The target is the biotin carboxyl carrier protein of acetyl-CoA carboxylase, from Pseudomonadota.

Target sequence: MLEVTAPFVGIFYRAPRPGAPPYIEVGSQVVEDTTIGIIEVMKLMNAVRAEARGTVVEILVADGAVVEYGQALVRISRGAQRG

Starting antibody Fv, numbered sequentially along each chain: VH: QVQLVQSGAEVKKPGSSVKVSCKASGGTSDILIISWVRQAPGQGLEWMGWIIADFGITNYAQKFQGRVIITADESSNTAYMELNSLKSEDTAVYYCAKVRFPTESDDPNANDDALDIWGQGTMVTVSS VL: DIVLTQTPLSLPVSLGDQASISCRSSQSLLYIDGNTYLHWYLQKPGQSPKLLIYKVSNRASGVPDRFSGSGSGTDFTLKISRVEAEDLGVYFCSQSVQSPQFTFGAGTKLELK

Modelled complex:
């Protein structure tokens, strides 16, 4: 079980803009460079990458919520899937 | 409670560079975000850019892209603004100001991006 | 860029007058989070600017309640119910909704008649 954490403080968004589909949802398959969300600071959007392979098992932060440095955003499981 | 103290006034020739320092004191444990704003004599305020000091993340106003470099030294709690290729119209007072931003222990709805604490200003005069 | 237009540019007053300063934005300052990012600063003669009002109507710490802000969308007003000598100076509105191009109005000088 791996957690993707916030690299700095900001506002977490699940989609690139209002009305767009989320980058990921529970059950999504991800690889290291998969974008899982963005963190906004000073109205500047910063992509957050999964940095691991696996399946998204939990999204821990609501869309539009303030996040802190090191706060867990998403949990990823490397389930019993064939590579 | 946080105070910002800037470096002293400077007189520069056209074509040279200036580097203004902004030291934060007052024992803050929060992430330090510093914005730079200038004011030409008798004129209004002009935003130049900001830095998230702990991470070196910067953003610059389009007018200053390519001429301004904003940096920080976390160990000394000091931000710097360097303006290159100086012209006479760069004569101004240069301010640093702390951006209000929510922290781990603060009200998450207090995100306002306002400039709540300002340095004393640094006069930079560009003349031949 | 978002342009902020302040009126008047100069506002002569007598002490005790009510004063009203307008700031009009070329675009809405309402952000996707439901907040409106319009701020007011006061620069007294020979001093650095100081935050007065943030997000339209919220007074910064230590700001007297004779200062009030209002407005929405593109039209904003700063009011001083009874001008005191310490209120003289230049008032700037500012927007922080459009990064990195944060902007200021040209200023309104509050001065004695």

Every structure and binding outcome here is a computed prediction, and none has been measured.

## Variant 1: VH I33D

The mutation VH I33D, in CDR-H1, is predicted to weaken binding. It swaps a branched hydrocarbon for a small, negatively charged side chain. Neither the starting design nor this variant can be placed reliably on the target, so contacts cannot explain the difference. The starting design remains the reference, the best design so far and the basis for the next variant.

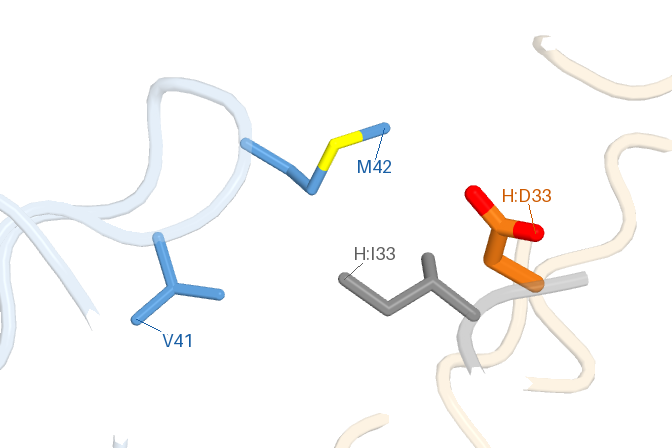
VH I33D near target Val41 and Met42, with the old side chain in gray, the new one in orange and target residues in blue. Each close-up shows one of several predicted models, with close polar atoms joined by dashes; the discussion ignores those that don't recur across predictions.

## Variant 2: VL S96F

With VL S96F, in CDR-L3, predicted affinity rises. The antibody now settles into a defined position, with VL Phe96 resting against target Met42 and Lys43 and its backbone hydrogen bonding to Lys43. Unlike serine, phenylalanine offers a broad nonpolar face, which probably suits both methionine and the hydrocarbon stem of lysine. This variant becomes the reference.

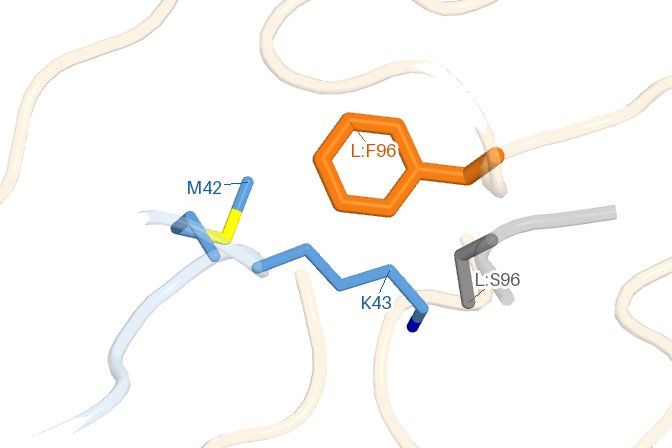
VL S96F with target Met42 and Lys43.

## Variant 3: VH N111I and D113Y

Together, the CDR-H3 mutations VH N111I and D113Y are expected to enhance affinity. VH Asn111 has no consistent partner, whereas isoleucine reaches target Ile11. VH Asp113 forms a salt bridge with target Lys43; tyrosine gives that up to lie against Met42 and Lys43 and hydrogen bond to the Met42 backbone. Elsewhere, VH Thr103 meets target Val66, and VL Ser99 meets Leu44.

Added nonpolar contact seems to outweigh the lost charge pair, though the gain cannot be divided between the mutations. Both are carried forward.

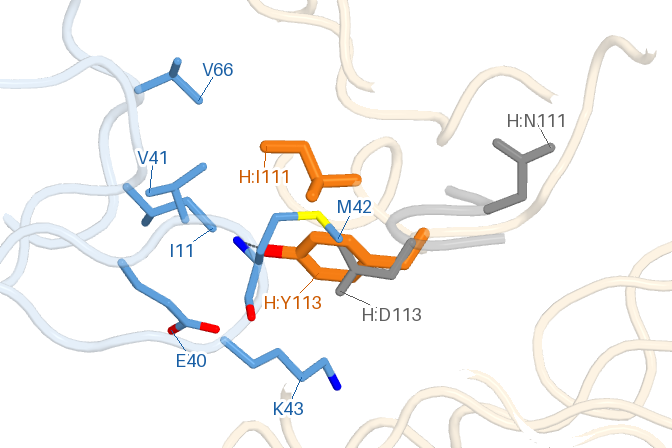
VH N111I and D113Y with target Ile11, Met42, Lys43 and their neighbors.

## Variant 4: VH W50I

Predicted affinity falls sharply with VH W50I, in CDR-H2. In the reference, the tryptophan sits against target Met42, and with isoleucine the complex no longer has a well-defined arrangement. Isoleucine is also hydrophobic, so the size and flat shape of the ring are probably what matter. Tryptophan stays.

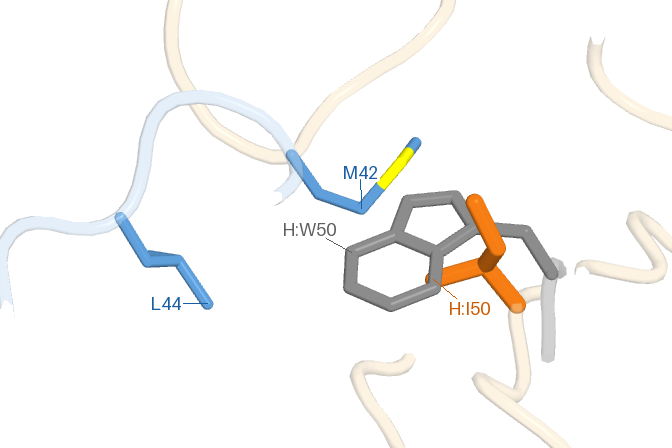
VH W50I with target Met42 and Leu44.

## Variant 5: VL Y37R

VL Y37R, in CDR-L1, is predicted to weaken binding substantially. Tyrosine lies along target Lys43, while arginine brings a positive charge close to that already positive residue. Repulsion and the missing ring are both plausible causes.

The effects spread: VH Thr103 leaves target Val66, VH Ile111 leaves Ile11, and VL Ser99 loses a hydrogen bond to the Met42 backbone. A new hydrogen bond from VH Ser105 to the target Gly64 backbone and contact between VL Pro100 and Leu44 do not compensate, and the mutation is dropped.

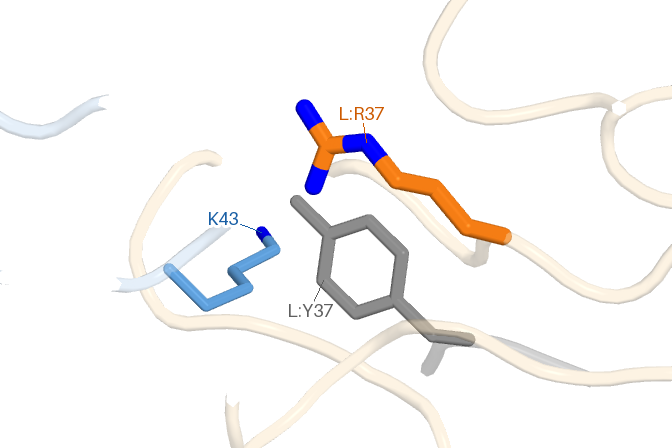
VL Y37R with target Lys43.

## Variant 6: VH I52L

The CDR-H2 mutation VH I52L leaves predicted affinity about the same. Isoleucine touches target Val41 and Met42, while leucine keeps only Val41, and VH Thr103 slips off target Val66. A similarly sized hydrocarbon appears to serve here despite its different branching. The reference keeps isoleucine.

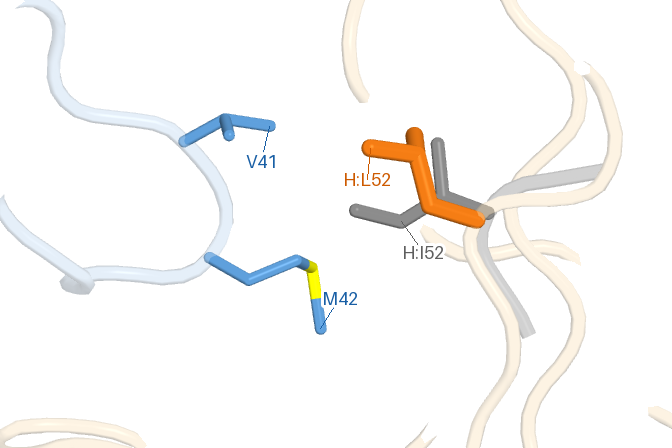
VH I52L with target Val41 and Met42.

## Variant 7: VH F101Y

VH F101Y, in CDR-H3, is expected to reduce affinity. Phenylalanine covers target Gly10 and Val41. Tyrosine keeps Val41, loses Gly10 and hydrogen bonds to the backbone of target Glu40.

Nearby, VH Tyr113 trades its hydrogen bond to the Met42 backbone for one to Glu40, and VL Tyr31 loses both its hydrogen bond and its packing with Glu40. In this setting, the added hydroxyl seems to reshuffle existing interactions at a net cost. It is not kept.

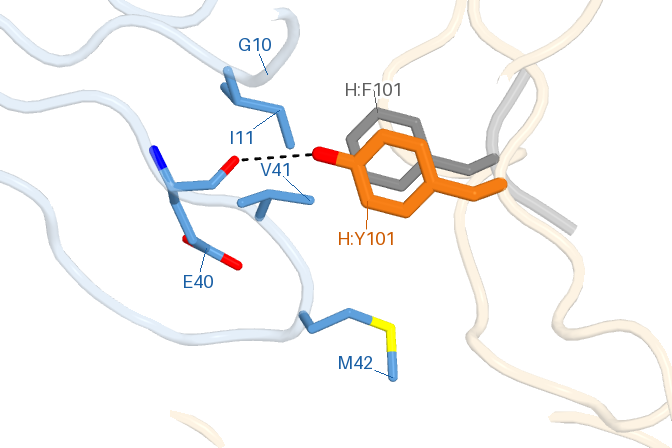
VH F101Y with target Gly10, Glu40, Val41 and their neighbors.

## Variant 8: VL V97A

Shortening a CDR-L3 side chain with VL V97A is predicted to strengthen binding. Valine and alanine both only graze target Lys43, so direct contact does not explain the gain.

The changes lie elsewhere. VL Pro100 comes against target Lys43 and Leu44, and VH Thr103 hydrogen bonds to Glu68. Meanwhile, VH Tyr113 and VL Ser99 lose their hydrogen bonds to the Met42 backbone, and Ser99 moves off Lys43. The smaller residue may let the loop seat itself differently. This variant is the new reference.

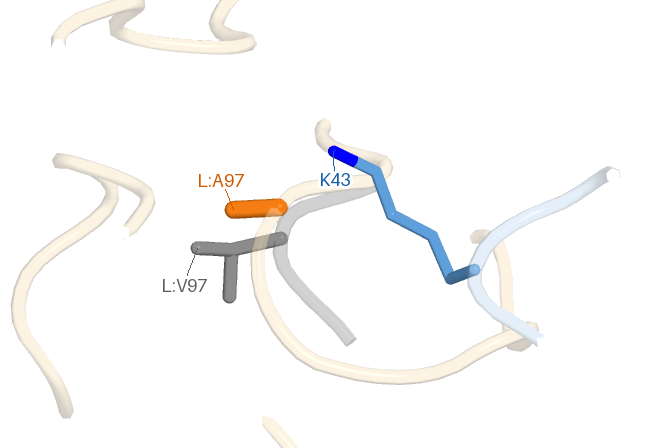
VL V97A with target Lys43.

## Variant 9: VH F101Y with VL Ala97 in place

On the new reference, VH F101Y makes little difference to predicted affinity. Phenylalanine here spans target Val9, Gly10 and Val41, whereas tyrosine shifts to Val41 and Met42. The hydrogen bond from VH Thr103 to target Glu68 disappears.

This time VL Tyr31 loses nothing at target Glu40, which may be why the hydroxyl is tolerated. The cost of a mutation can depend on its surroundings. With no gain on offer, phenylalanine stays.

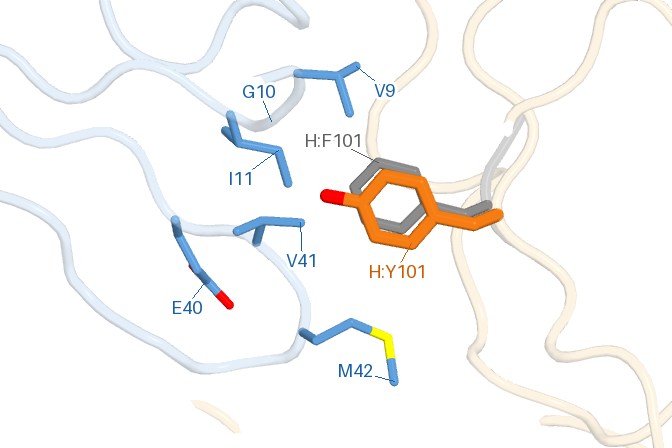
VH F101Y with target Val9, Gly10, Val41, Met42 and their neighbors.

## Variant 10: VH I57M and F101Y

Pairing VH I57M, in CDR-H2, with VH F101Y is expected to leave affinity roughly unchanged. VH Ile57 only brushes target Leu44, while the longer methionine reaches Val41. VH Tyr101 touches target Val9 and Met42, giving up the phenylalanine's contacts with Gly10 and Val41, and VH Thr103 again loses its bond to Glu68.

Since F101Y alone is also neutral on this reference, methionine appears to add little. Neither mutation is adopted.

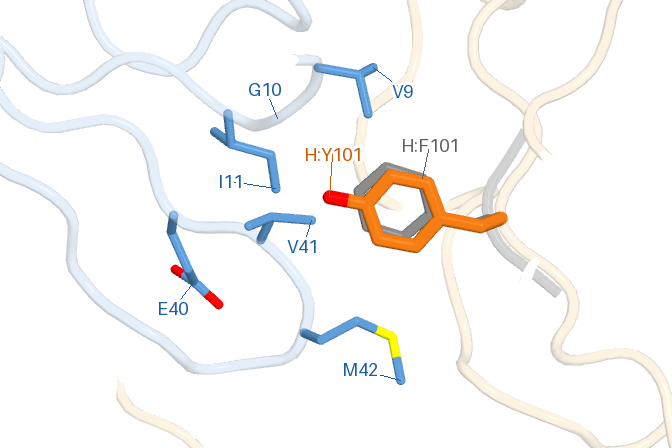
VH F101Y with target Val9, Gly10, Val41, Met42 and their neighbors.

## Variant 11: VH D107N

Predicted affinity holds steady with VH D107N, which removes a negative charge from CDR-H3. Neither aspartate nor asparagine makes lasting contact with the target, so the charge probably matters little. The bond from VH Thr103 to target Glu68 vanishes here too, without evident cost. The reference is unchanged.

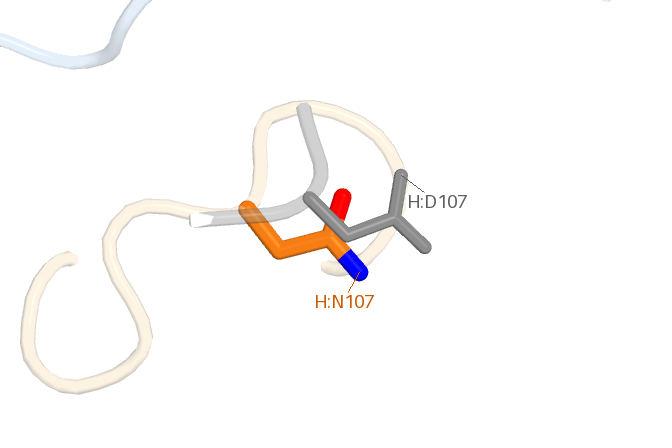
VH D107N, with no target residue close enough to be drawn.

## Variant 12: VH F101L

With VH F101L, predicted affinity falls. Leucine maintains none of the phenylalanine's contacts with target Val9, Gly10 and Val41, and VH Thr103 comes away from Val9, Val66 and Glu68. VH Glu104 also ends up near target Glu68, pairing negative charges.

VH Ile31 gains contact with target Phe8 and VH Tyr113 regains its bond to the Met42 backbone, but the mutation is discarded. Both phenylalanine and tyrosine stay on the target from this position, suggesting that an aromatic ring supplies reach that leucine lacks.

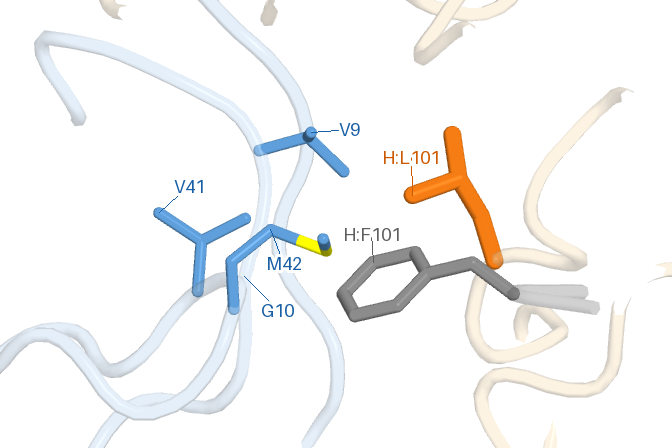
VH F101L with target Val9, Gly10, Val41 and Met42.

## Variant 13: VL D33N

VL D33N, in CDR-L1, has no appreciable effect on predicted affinity. The position has no regular target partner before or after, which fits its apparent indifference to charge. Aspartate is retained.

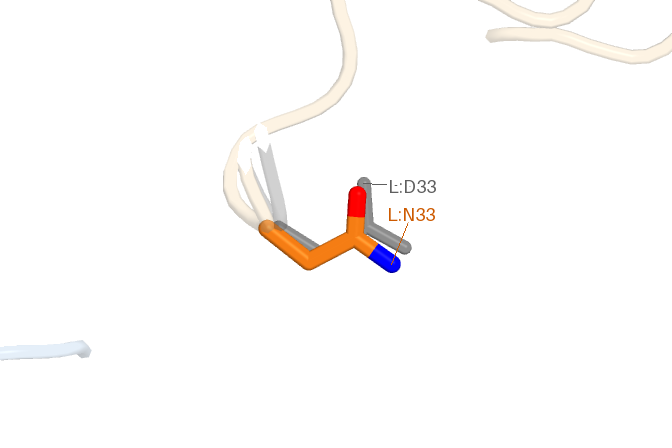
VL D33N, with no target residue near enough to be drawn.

## Variant 14: VL I32V

Affinity is expected to stay much the same with VL I32V, also in CDR-L1. Both side chains touch target Pro18, so the extra carbon of isoleucine seems unnecessary. VH Phe101 loses target Gly10 and VH Thr103 loses its bond to Glu68, with little apparent consequence. The reference stands.

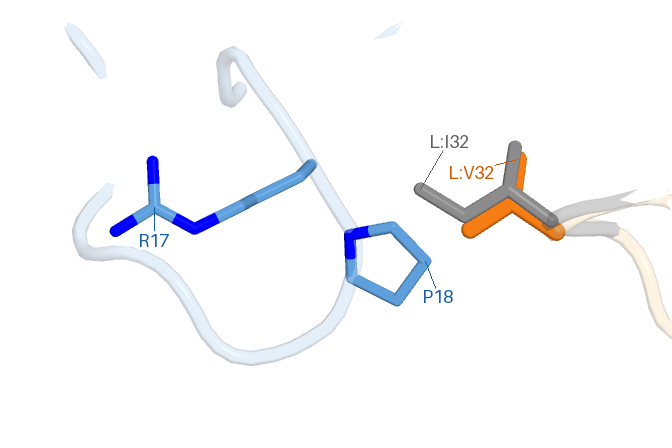
VL I32V with target Arg17 and Pro18.

## Variant 15: VH Y113K

VH Y113K, in CDR-H3, is expected to reduce affinity greatly. Tyrosine rests on target Met42 and Lys43, but the lysine variant has no dependable placement on the target. The mutation removes a ring and would put a positive charge near Lys43, and either could contribute. Tyrosine is kept.

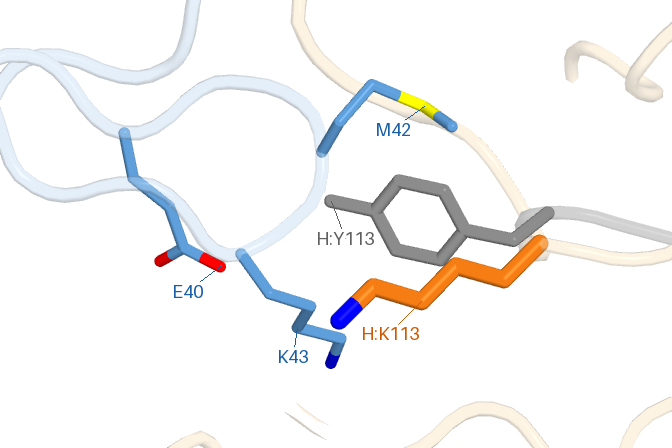
VH Y113K, laid onto the reference pose, with target Glu40, Met42 and Lys43.

## Variant 16: VH Y113E

Introducing the opposite charge with VH Y113E is predicted to weaken binding severely. Glutamate still touches target Met42 and forms a salt bridge with Lys43, but it also sits close to the negative Glu40. VH Thr103 loses target Val9, Val66 and Glu68. In return come only contact between VH Ile57 and target Phe8 and a backbone hydrogen bond from VL Phe96 to Lys43.

With target Glu40 and Lys43 both nearby, either charge risks repulsion, which may explain the preference for a neutral ring. The reference again keeps tyrosine.

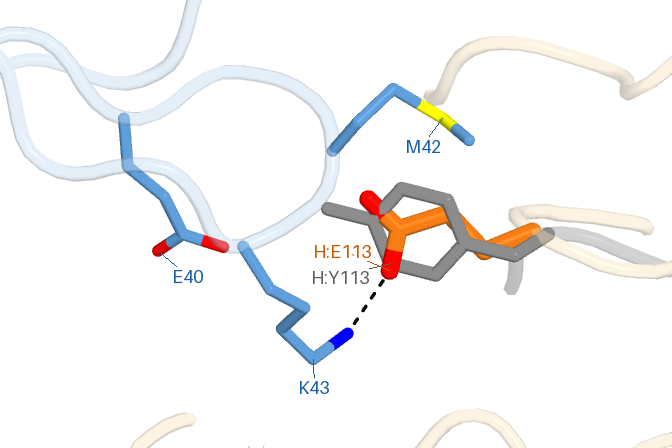
VH Y113E with target Glu40, Met42 and Lys43.

## Variant 17: VH F55I

Predicted affinity barely moves with VH F55I, in CDR-H2. Phenylalanine touches target Phe8 and Tyr69, and isoleucine retains only Phe8. VH Phe101 also loses target Gly10, and VH Thr103 its bond to Glu68. A nonpolar side chain against Phe8 appears sufficient here, even without a ring. The mutation is not carried forward.

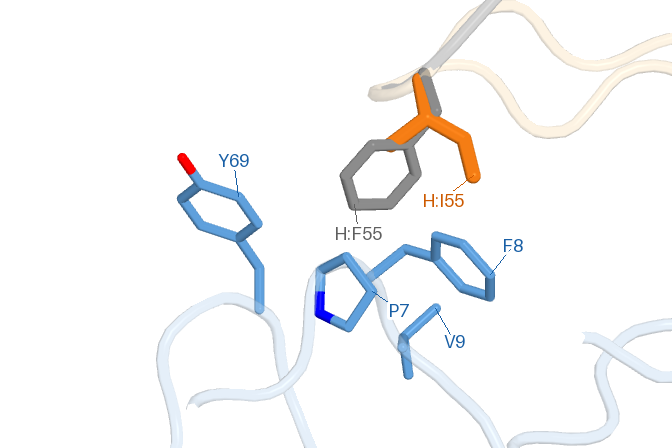
VH F55I with target Pro7, Phe8, Val9 and Tyr69.

## Variant 18: VH T103S and VL A97V

Combining VH T103S, in CDR-H3, with the CDR-L3 reversion VL A97V brings a steep fall in predicted affinity. Threonine touches target Val9 and Val66 and hydrogen bonds to Glu68, while serine, lacking its methyl group, holds none of these.

VL residue 97 still only grazes target Lys43, but VL Pro100 leaves Lys43 and Leu44. Hydrogen bonds return from VH Tyr113 and VL Ser99 to the Met42 backbone, and from the VL Phe96 backbone to Lys43. The reversion undoes an earlier gain, and the size of the drop hints that serine costs something too, though it is never tested alone. Neither mutation is kept.

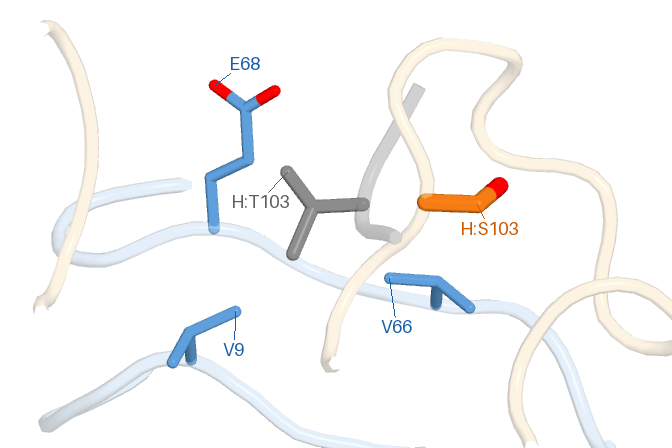
VH T103S with target Val9, Val66 and Glu68.

## What this target wants

The best design overall is variant 8, carrying VH N111I and D113Y with VL S96F and V97A. Its predicted affinity is far higher than that of the starting design, although confidence in the modelled interface is only moderate.

Final sequence: VH: QVQLVQSGAEVKKPGSSVKVSCKASGGTSDILIISWVRQAPGQGLEWMGWIIADFGITNYAQKFQGRVIITADESSNTAYMELNSLKSEDTAVYYCAKVRFPTESDDPNAIDYALDIWGQGTMVTVSS VL: DIVLTQTPLSLPVSLGDQASISCRSSQSLLYIDGNTYLHWYLQKPGQSPKLLIYKVSNRASGVPDRFSGSGSGTDFTLKISRVEAEDLGVYFCSQFAQSPQFTFGAGTKLELK

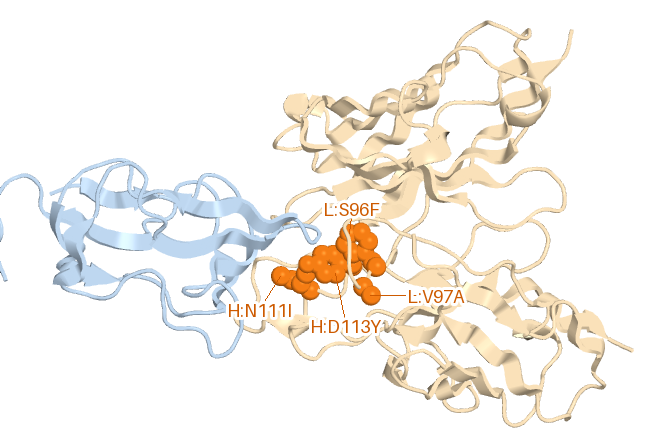
The final complex, with the target in pale blue, the antibody in pale orange and the side chains that differ from the start as orange spheres.

Above all, the predictions favor aromatic rings around the loop residues Met42 and Lys43 of the target. VH Trp50 covers Met42 and Leu44, VH Tyr113 and VL Phe96 contact both Met42 and Lys43, and VL Tyr37 lies along Lys43. VH Ile33, VH Val99 and VL Phe102 add nonpolar contact with Met42, while VL Tyr31 hydrogen bonds to target Glu40. A small alanine at VL 97 is preferred, perhaps because it lets VL Pro100 reach Lys43 and Leu44.

On the neighboring surface, the predictions favor a ring at VH 101, most reliably phenylalanine, over target Val9, Gly10 and Val41. The best design also sets VH Thr103 against Val9 and Val66, and VH Ile111 against Ile11. Other nonpolar side chains are tolerated at VH 52, 55 and 57 and VL 32, as is asparagine in place of aspartate at VH 107 and VL 33.

The changes to avoid, according to the predictions, are a charge at VH 33, VH 113 or VL 37, and a smaller aliphatic side chain at VH 50 or 101. Neither a salt bridge to target Lys43 nor an extra hydrogen bond guarantees a gain, and the bond to Glu68 often disappears at no evident cost. Close-fitting nonpolar and aromatic contact is what the predictions reward most consistently.